# Side-chain replacements in a minibinder against endoribonuclease YbeY

The starting design was a helical minibinder of 74 residues that laid its first and third helices against endoribonuclease YbeY from Alphaproteobacteria. Nothing was measured at the bench: all structures and effects on binding were computed.

Target sequence: MRSNYKINIFLENKKWLNKKIFNSKKIMEYYFKSLATMAIKECLLKPKFKKFRNVKININLILSDDNFLKKLNTNFLNKKKSTNVLSFPNENFFKKKENFLGEIYLSYELCKKEAKKFKMNEKQRSGHLIIHGILHLFGFNHETKKDEKKMIAVESKILNFLGINYY

Starting design: SKRRSLVRLQVEYFEIVLENLGLRRDPVGQRIYRAFVRSARRALRRARSLRELQRALARPEARHVEKLERYVER

Predicted structure:
Amino acid sequence: MRSNYKINIFLENKKWLNKKIFNSKKIMEYYFKSLATMAIKECLLKPKFKKFRNVKININLILSDDNFLKKLNTNFLNKKKSTNVLSFPNENFFKKKENFLGEIYLSYELCKKEAKKFKMNEKQRSGHLIIHGILHLFGFNHETKKDEKKMIAVESKILNFLGINYY
Amino acid sequence: SKRRSLVRLQVEYFEIVLENLGLRRDPVGQRIYRAFVRSARRALRRARSLRELQRALARPEARHVEKLERYVER
């Protein structure tokens, strides 16, 4: 039962409503919500998150653009953020049992550019970025080879079933 | 086994899709879901490797998801 997960989608740039990618806003929303939900469930399978498996989890997914993400990097993030997705975890979710896990910002332009670079369509790339962002909200990272391997294992498990081949 | 895990994940994803499209209790949505599950179980029985199973699941998944999308867009 997935009633514990609320994925709030904020359409901050209408370029995300590209009919070549998604037939409607409803189709775009179910796609992003379904991938985010799947990613949350896979993260919760890890033993360290056992006590959060029945907790209500809310996230904000902001469908934005390069200009806004550049402003965020300049104003709020120091050096680690030159990525196509920005994740802002809410530390109080893990420390104080708040229901809000955090926010994920996507850039339409960077998503489009990377889809071309990695030879996939924009639907596939945006799906990967959402899964990646969710993993960051749960504290996954790729700072070491070991950490990267753990993160890739979770990501590839979901992406392979959605037709996004990473192996 | 990894093959059974793959099918279980695909079925779970389909259930999530049904819920997010508002079709969990919808008879047409349930019919499409059950058709996918039958197709996935058939692929599991016939495939001899994980790679072969992945290939065998891709088209049925895409086709049945497309049916759900067309149904909700009506």
């Amino acid at each position: 039962m997935r009633s514990n997960y609320k994925i709030n989608i904020f359409l901050e740039n209408k370029k995300w409503l590209n009919k070549k990618i998604f037939n409607s806003k409803k189709i775009m929303e179910y796609y992003f919500k379904s991938l985010a939900t799947m990613a949350i469930k896979e993260c919760l399978l890890k033993p360290k998150f056992k006590k959060f498996r029945n907790v209500k989890i809310n996230i904000n997914l902001i469908l934005s653009d390069d200009n806004f993400l550049k402003k965020l990097n300049t104003n709020f993030l120091n050096k680690k953020k030159s990525t196509n997705v920005l994740s802002f975890p809410n530390e109080n979710f893990f420390k104080k049992k708040e229901n809000f896990l955090g926010e994920i910002y996507l850039s339409y332009e960077l998503c489009k550019k990377e889809a071309k670079k990695f030879k996939m369509n924009e639907k596939q790339r945006s799906g990967h970025l959402i899964i990646h962002g969710i993993l960051h909200l749960f504290g996954f990272n790729h700072e070491t080879k070991k950490d990267e391997k753990k993160m890739i294992a979770v990501e590839s498990k979901i992406l392979n079933f959605l037709g996004i081949n990473y192996y | 086994s990894k093959r059974r895990s793959l099918v279980r994940l695909q079925v779970e994803y389909f259930e999530i899709v049904l819920e997010n499209l508002g079709l969990r209790r919808d008879p047409v949505g349930q019919r499409i879901y059950r058709a996918f599950v039958r197709s996935a179980r058939r692929a599991l029985r016939r495939a001899r490797s994980l790679r072969e199973l992945q290939r065998a699941l891709a088209r049925p998944e895409a086709r049945h998801v497309e049916k759900l999308e067309r149904y909700v867009e009506r």

Along binder helix 1, Leu9 rested against target Met38, Lys157 and Phe161, Gln10 met target Phe161, and Glu12 formed a salt bridge with target Lys41. Binder Tyr13, Ile16 and Asn20 gathered around target Ser34, while binder Val17 and Leu21 covered target Tyr30. From helix 3, Glu69 and Glu73 both touched target Ile27 and hydrogen-bonded to target Tyr30 and Ser24, respectively. Each replacement below was made in the binder and judged against the parent sequence, meaning the best design up to that point.

1. Following Glu19Tyr + Glu69Trp, predicted binding was greatly reduced, and no reliable pose emerged. Binder Glu19, in helix 1, had only grazed the target's N-terminus, whereas Glu69 had been seated on target Ile27 and Tyr30. A bulky indole may have fitted poorly in the carboxylate's place, although the two replacements could not be judged separately.

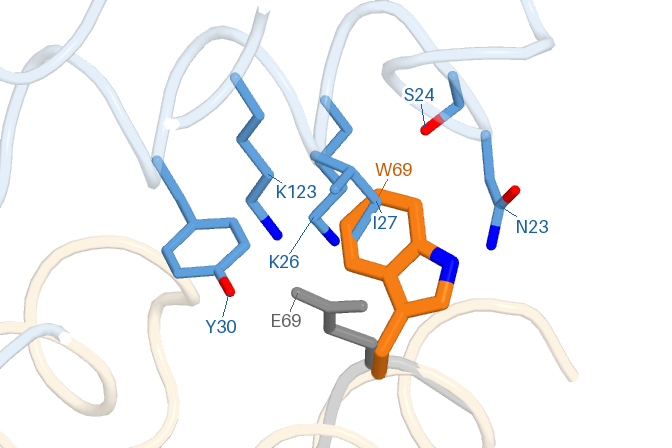
Glu69Trp, overlaid on the parent pose near target Ile27 and Tyr30, with the old side chain gray, the new one orange and target residues blue. The close-ups each come from a single predicted structure, whose polar contacts are dashed; the text goes by what most predictions agree on, which may be fewer bonds.

2. With Leu9Phe + Glu73Pro, binding dropped sharply, according to the model. The binder could no longer be placed with confidence. Phenylalanine may have crowded the leucine's site between target Met38 and Phe161, while proline could not reproduce the side-chain hydrogen bond to target Ser24 and tends to disturb helices.

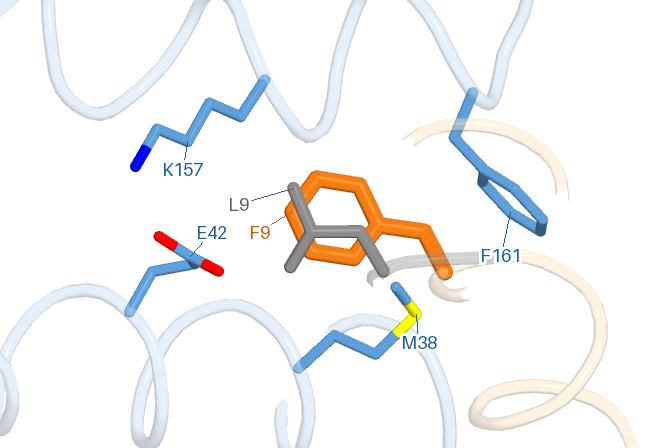
Leu9Phe among target Met38, Glu42, Lys157 and Phe161.

3. For Tyr13Arg + Ile16Thr, the predicted outcome was a large loss of affinity. In the parent, these helix 1 residues had together covered target Ser34, Leu35, Thr37 and Met38. No dependable complex was obtained, plausibly because a charged side chain and a small polar one made poor substitutes on this uncharged stretch.

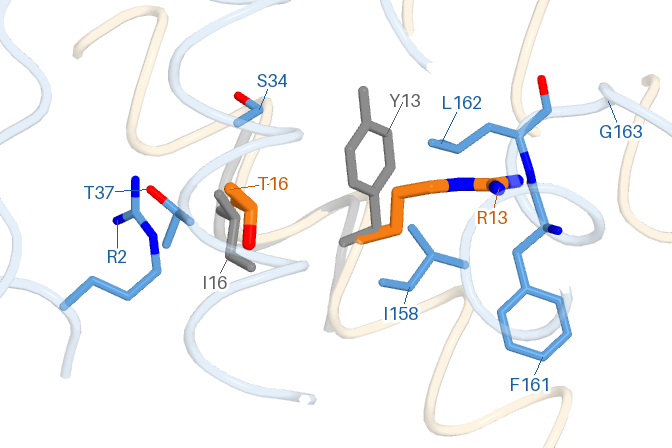
Tyr13Arg + Ile16Thr, overlaid on the parent pose near target Ser34, Thr37 and Phe161.

4. After Glu61Tyr + Glu69Phe, both in helix 3, computed binding was much weaker and the pose uncertain. Binder Glu61 had scarcely reached target Phe161, so the more evident sacrifice was at position 69, where phenylalanine could not accept the hydrogen bond from target Tyr30. Either new ring might also have been hard to accommodate.

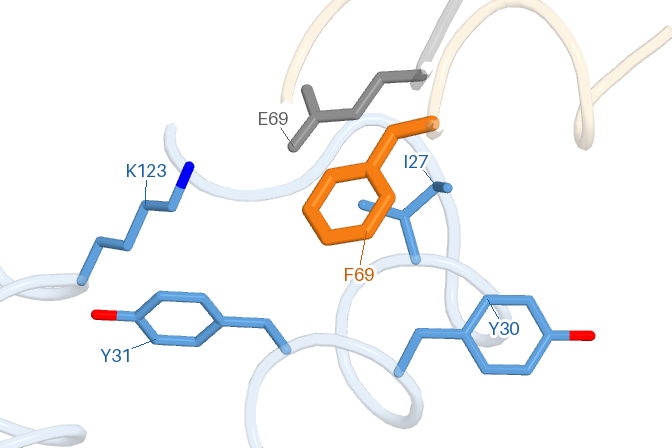
Glu69Phe beside target Ile27, Tyr30, Tyr31 and Lys123.

5. The design carrying Leu9Asn + Ile16Glu bound far less well in the model, with no trustworthy placement. Both original side chains had leaned on target Met38. Burying an amide or a carboxylate there would mean stripping away water with little compensation, a likely reason for the decline.

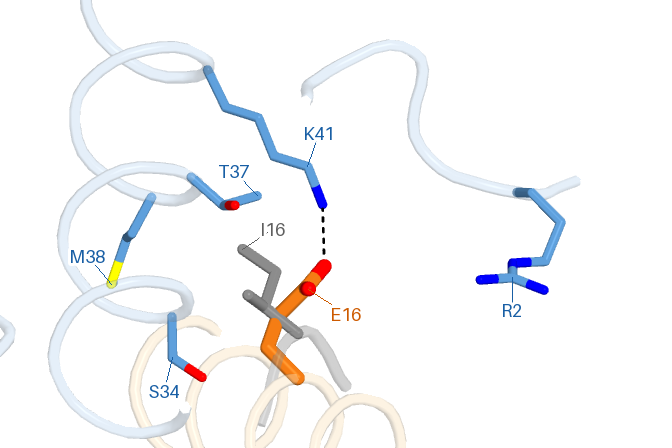
Ile16Glu beside target Ser34, Thr37, Met38 and Lys41.

6. For Ile16Thr + Glu19Arg, the prediction was a loss of affinity. Binder Thr16 still met target Ser34 and Thr37 but no longer reached Met38, while binder Arg19 settled against target Arg2. Binder Tyr13 also moved from target Leu35 to Met38. Reduced nonpolar contact and the meeting of two positive charges could each have contributed.

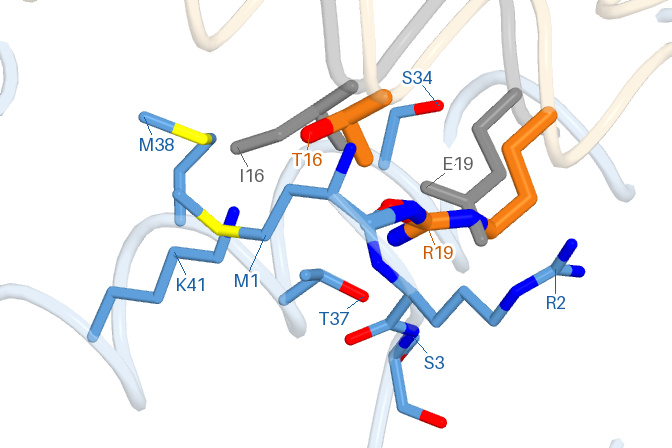
Ile16Thr + Glu19Arg with target Arg2, Ser34, Thr37 and Met38.

7. Following Glu12Lys + Glu69Asp, expected binding was severely reduced, and the complex was poorly defined. Lysine at binder position 12 removed a like-charge pairing with target Glu42 but would have faced the positive target Lys41, formerly a salt-bridge partner. Aspartate kept the charge at position 69 and, being one methylene shorter, may have fallen short of target Ile27 and Tyr30.

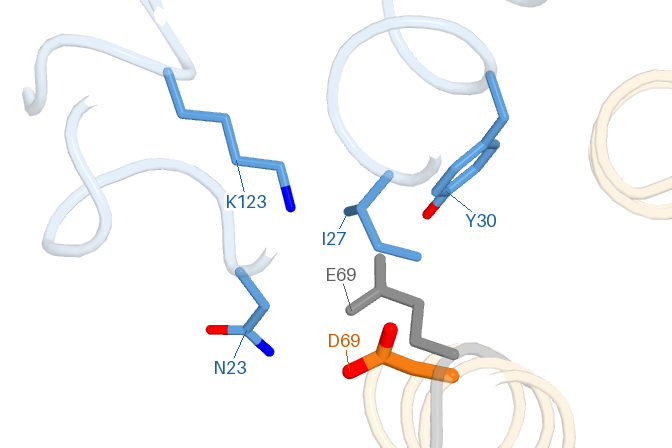
Glu69Asp, overlaid on the parent pose near target Asn23, Ile27, Tyr30 and Lys123.

8. With Glu19Ala + Glu69Asp, modelled binding fell steeply, again without a credible pose. Since binder Glu19 had made so little contact, the shortened side chain at position 69 was the likelier cause, suggesting that reach mattered there and that negative charge alone was insufficient. A contribution from the alanine could not be excluded.

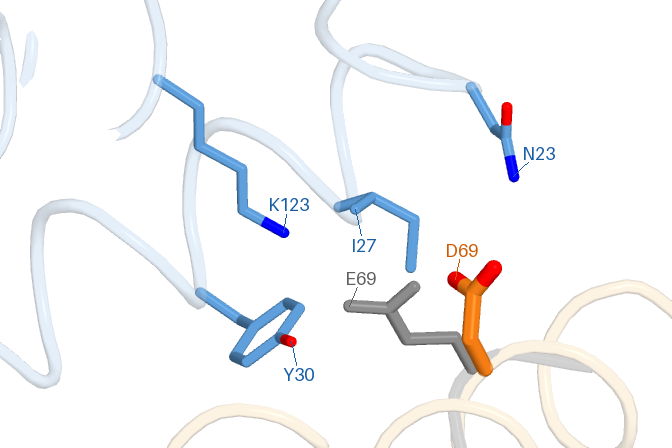
Glu69Asp in this design, superimposed on the parent pose beside target Ile27 and Tyr30.

9. For Glu12Ala + Tyr13Arg, the computed result was a large loss of affinity. Alanine could not pair with target Lys41, and arginine put a flexible cation where an aromatic ring had lain on target Ser34 and Leu35. Both designs containing Arg13 lacked a reliable pose, which cast suspicion on that replacement without isolating it.

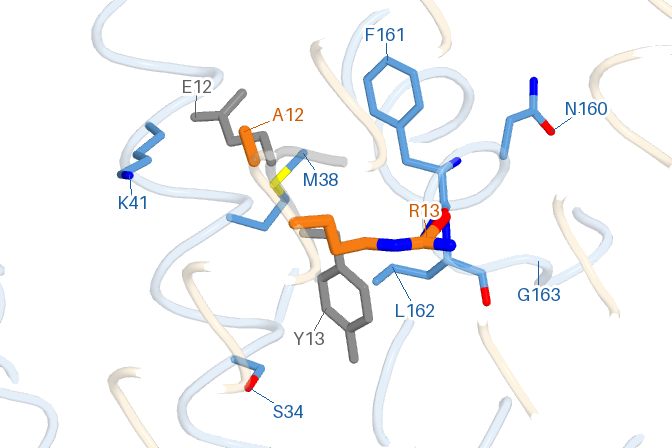
Glu12Ala + Tyr13Arg with target Ser34, Met38, Lys41 and Phe161.

10. After Ile16Gln + Glu69Val, predicted binding was greatly diminished, and the binder's position was unresolved. Glutamine brought a polar amide to the site against target Thr37 and Met38. Valine, short and unable to hydrogen-bond through its side chain, was probably a poor stand-in for the glutamate that had extended to target Tyr30.

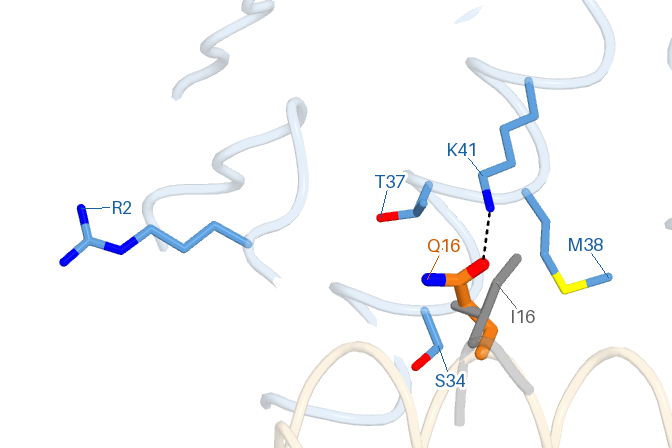
Ile16Gln near target Ser34, Thr37, Met38 and Lys41.

11. When Leu21Tyr + Glu73Trp was tried, binding dropped heavily in the model. Binder Leu21 had rested on target Tyr30, and binder Glu73 had engaged target Ser24 and Ile27. The larger aromatic groups may have crowded this end of the interface, but there was no dependable structure to confirm it.

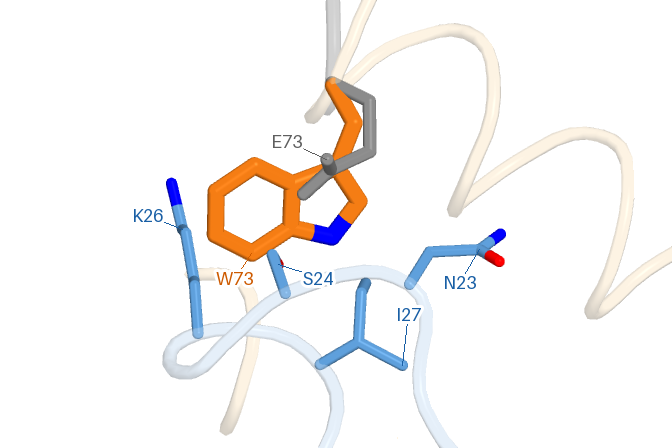
Glu73Trp, overlaid on the parent pose near target Ser24, Lys26 and Ile27.

12. For Leu9Ile + Val72Ile, the predicted outcome was essentially unchanged affinity. Binder Ile9 kept the leucine's partners, target Met38, Lys157 and Phe161, and added target Glu42. In helix 3, Ile72 pressed against target Lys26 and Ile27, which valine had only brushed. These conservative aliphatic replacements were tolerated, but the added contact brought no clear benefit, and the starting design remained the parent sequence.

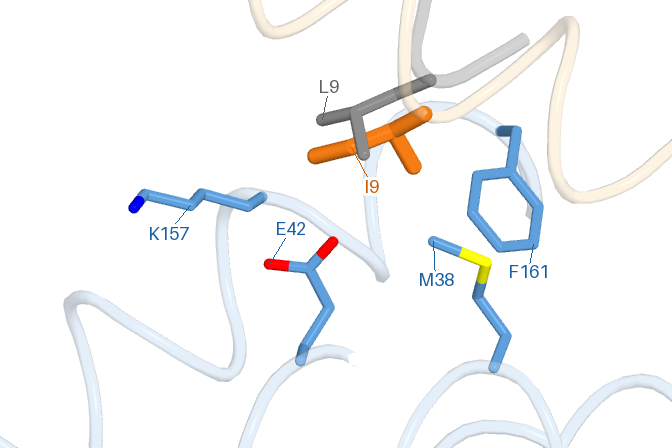
Leu9Ile among target Met38, Glu42, Lys157 and Phe161.

13. Following Ile16Ala + Asn20Val, computed binding was reduced. Binder Ala16 lost touch with target Met38, as threonine had. At position 20, valine exchanged the hydrogen bond to target Ser34 for contact with target Tyr30 and Lys33. The salt bridge to target Lys41 and the hydrogen bond to target Ser24 also disappeared, although binder Glu19 gained a hydrogen bond to target Ser3. Truncating Ile16 was one plausible cause.

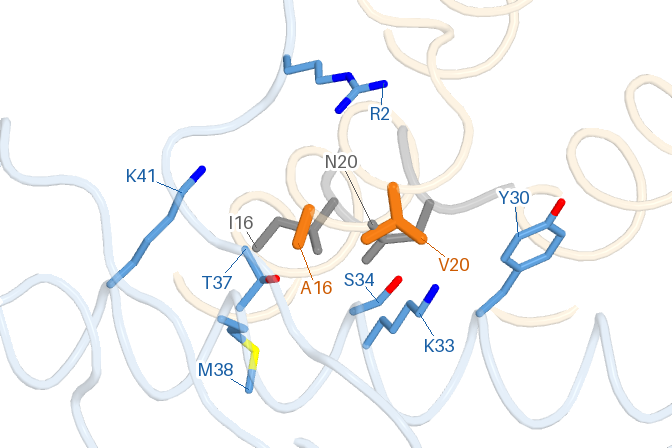
Ile16Ala + Asn20Val with target Tyr30, Lys33, Ser34, Thr37 and Met38.

14. With Gln10Phe + Asn20Val, binding rose, according to the model, and this design became the parent sequence. Binder Phe10 met target Phe161 with an aromatic ring in place of an amide, while Val20 again lay against target Tyr30 and Lys33. Better nonpolar matching probably helped, though neither replacement could be credited alone. Elsewhere, binder Leu6 reached target Asn160, and binder Gln54 hydrogen-bonded to the backbone of target Phe161. The gain came despite loss of the salt bridge from binder Glu12, suggesting that this pairing was dispensable.

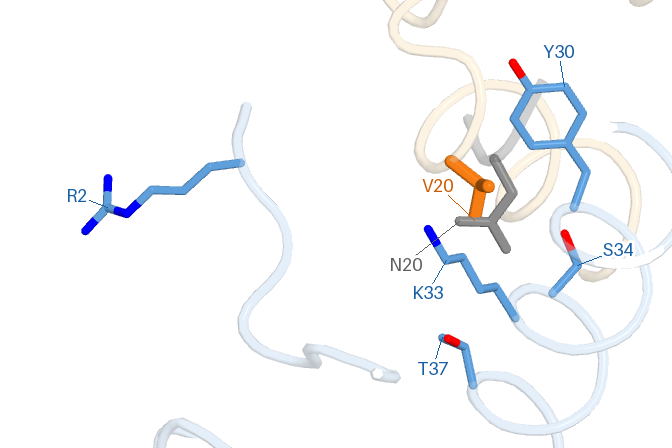
Asn20Val beside target Tyr30, Lys33, Ser34 and Thr37.

15. For Glu19Phe + Arg51Gln, the prediction was a large loss of affinity, with no convincing pose. In the parent, binder Glu19 had only skimmed target Met1, and Arg51, in helix 3, had hardly met target Asn165. These marginal contacts did not explain the result.

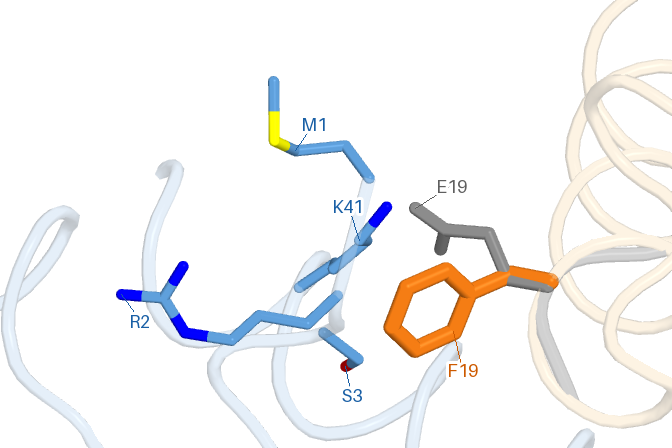
Glu19Phe, overlaid on the parent pose near target Met1, Arg2, Ser3 and Lys41.

16. Following Arg24Leu + Glu61Arg, predicted binding was enhanced, and both replacements entered the parent sequence. Binder loop position 24 had no persistent target contact before or after. Glu61 had also lacked one, but Arg61 lay against target Phe161 and Leu162 and hydrogen-bonded to their backbone. Arginine suits the exposed carbonyls at the end of a helix, making it the likelier contributor, although it was not tested alone. The pose also shifted: binder Tyr13 gained a hydrogen bond to target Glu42, Phe10 reached target Asn160, and Leu9 left target Met38 and Phe161.

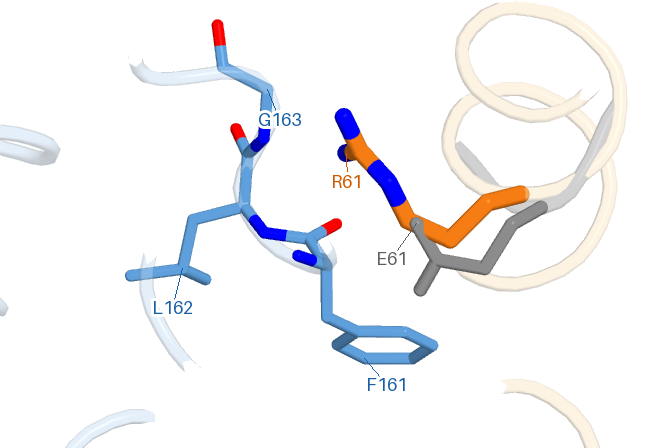
Glu61Arg near target Phe161, Leu162 and Gly163, with the old binder laid onto the new pose.

17. With Val17Asp + Glu19Gln, modelled binding dropped, and the parent sequence was retained. Binder Val17 had by now come to rest on target Phe161, whereas Asp17 hydrogen-bonded to target Ser34 instead. Binder Gln19 kept the contact with target Met1 and added a hydrogen bond to its backbone. The new bonds apparently did not repay the lost nonpolar contact and the cost of bringing a charge into the interface.

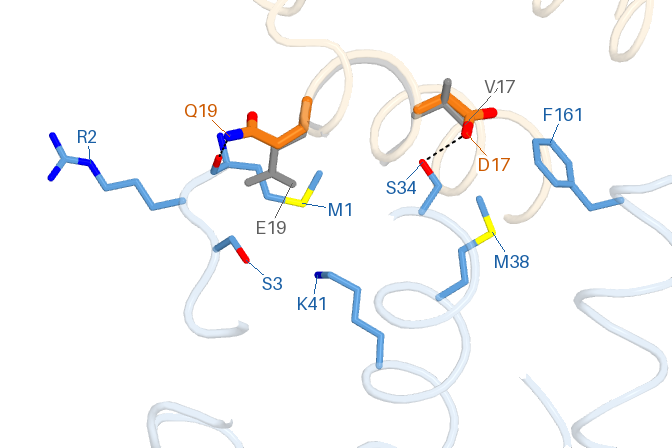
Val17Asp + Glu19Gln with target Met1, Ser34, Met38 and Phe161.

The best overall was design 16, which differed from the start by Gln10Phe + Asn20Val + Arg24Leu + Glu61Arg. It was predicted to bind far better than the starting design, through a confidently modelled interface.

Final sequence: SKRRSLVRLFVEYFEIVLEVLGLLRDPVGQRIYRAFVRSARRALRRARSLRELQRALARPRARHVEKLERYVER

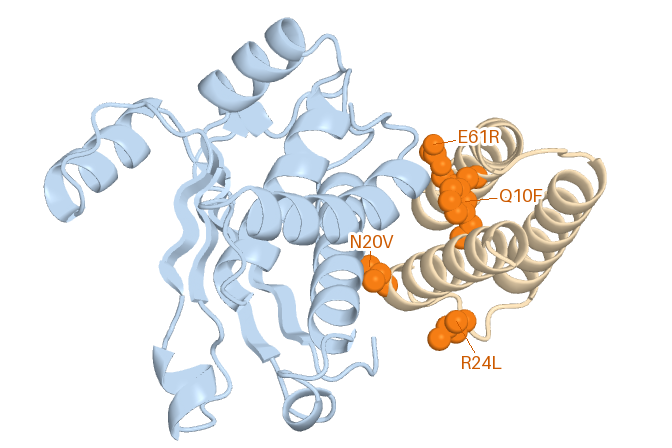
The whole final complex, with the target pale blue, the binder pale orange and the side chains that differ from the start as orange spheres.

For this target, the predictions favored a largely nonpolar face on binder helix 1. Its aromatic positions were Phe10, against target Asn160 and Phe161, and Tyr13, lodged among target Met38, Lys157, Ile158 and Phe161 with a hydrogen bond to target Glu42. Aliphatic side chains completed the face: leucine or isoleucine at position 9 by target Lys157, Ile16 on target Thr37 and Met38, Val17 on target Phe161, and Val20 and Leu21 on target Tyr30. On helix 3 they favored long polar side chains, with Arg61 at the backbone of target Phe161 and Leu162, Glu69 on target Ile27, and Glu73 bonded to target Ser24.

Because replacements came in pairs, the cautions for individual binder positions remained inferences. The predictions disfavored arginine at 13, polar or charged groups at 9, 16 and 17, a smaller side chain at 16, aromatic bulk at 9, 21 and 73, and proline at 73. Every design that replaced Glu69 fared much worse, and every one that replaced Glu19 also lost ground, despite that residue's modest contact. The favored course was to keep both glutamates and to avoid trading nonpolar contact on helix 1 for extra hydrogen bonds.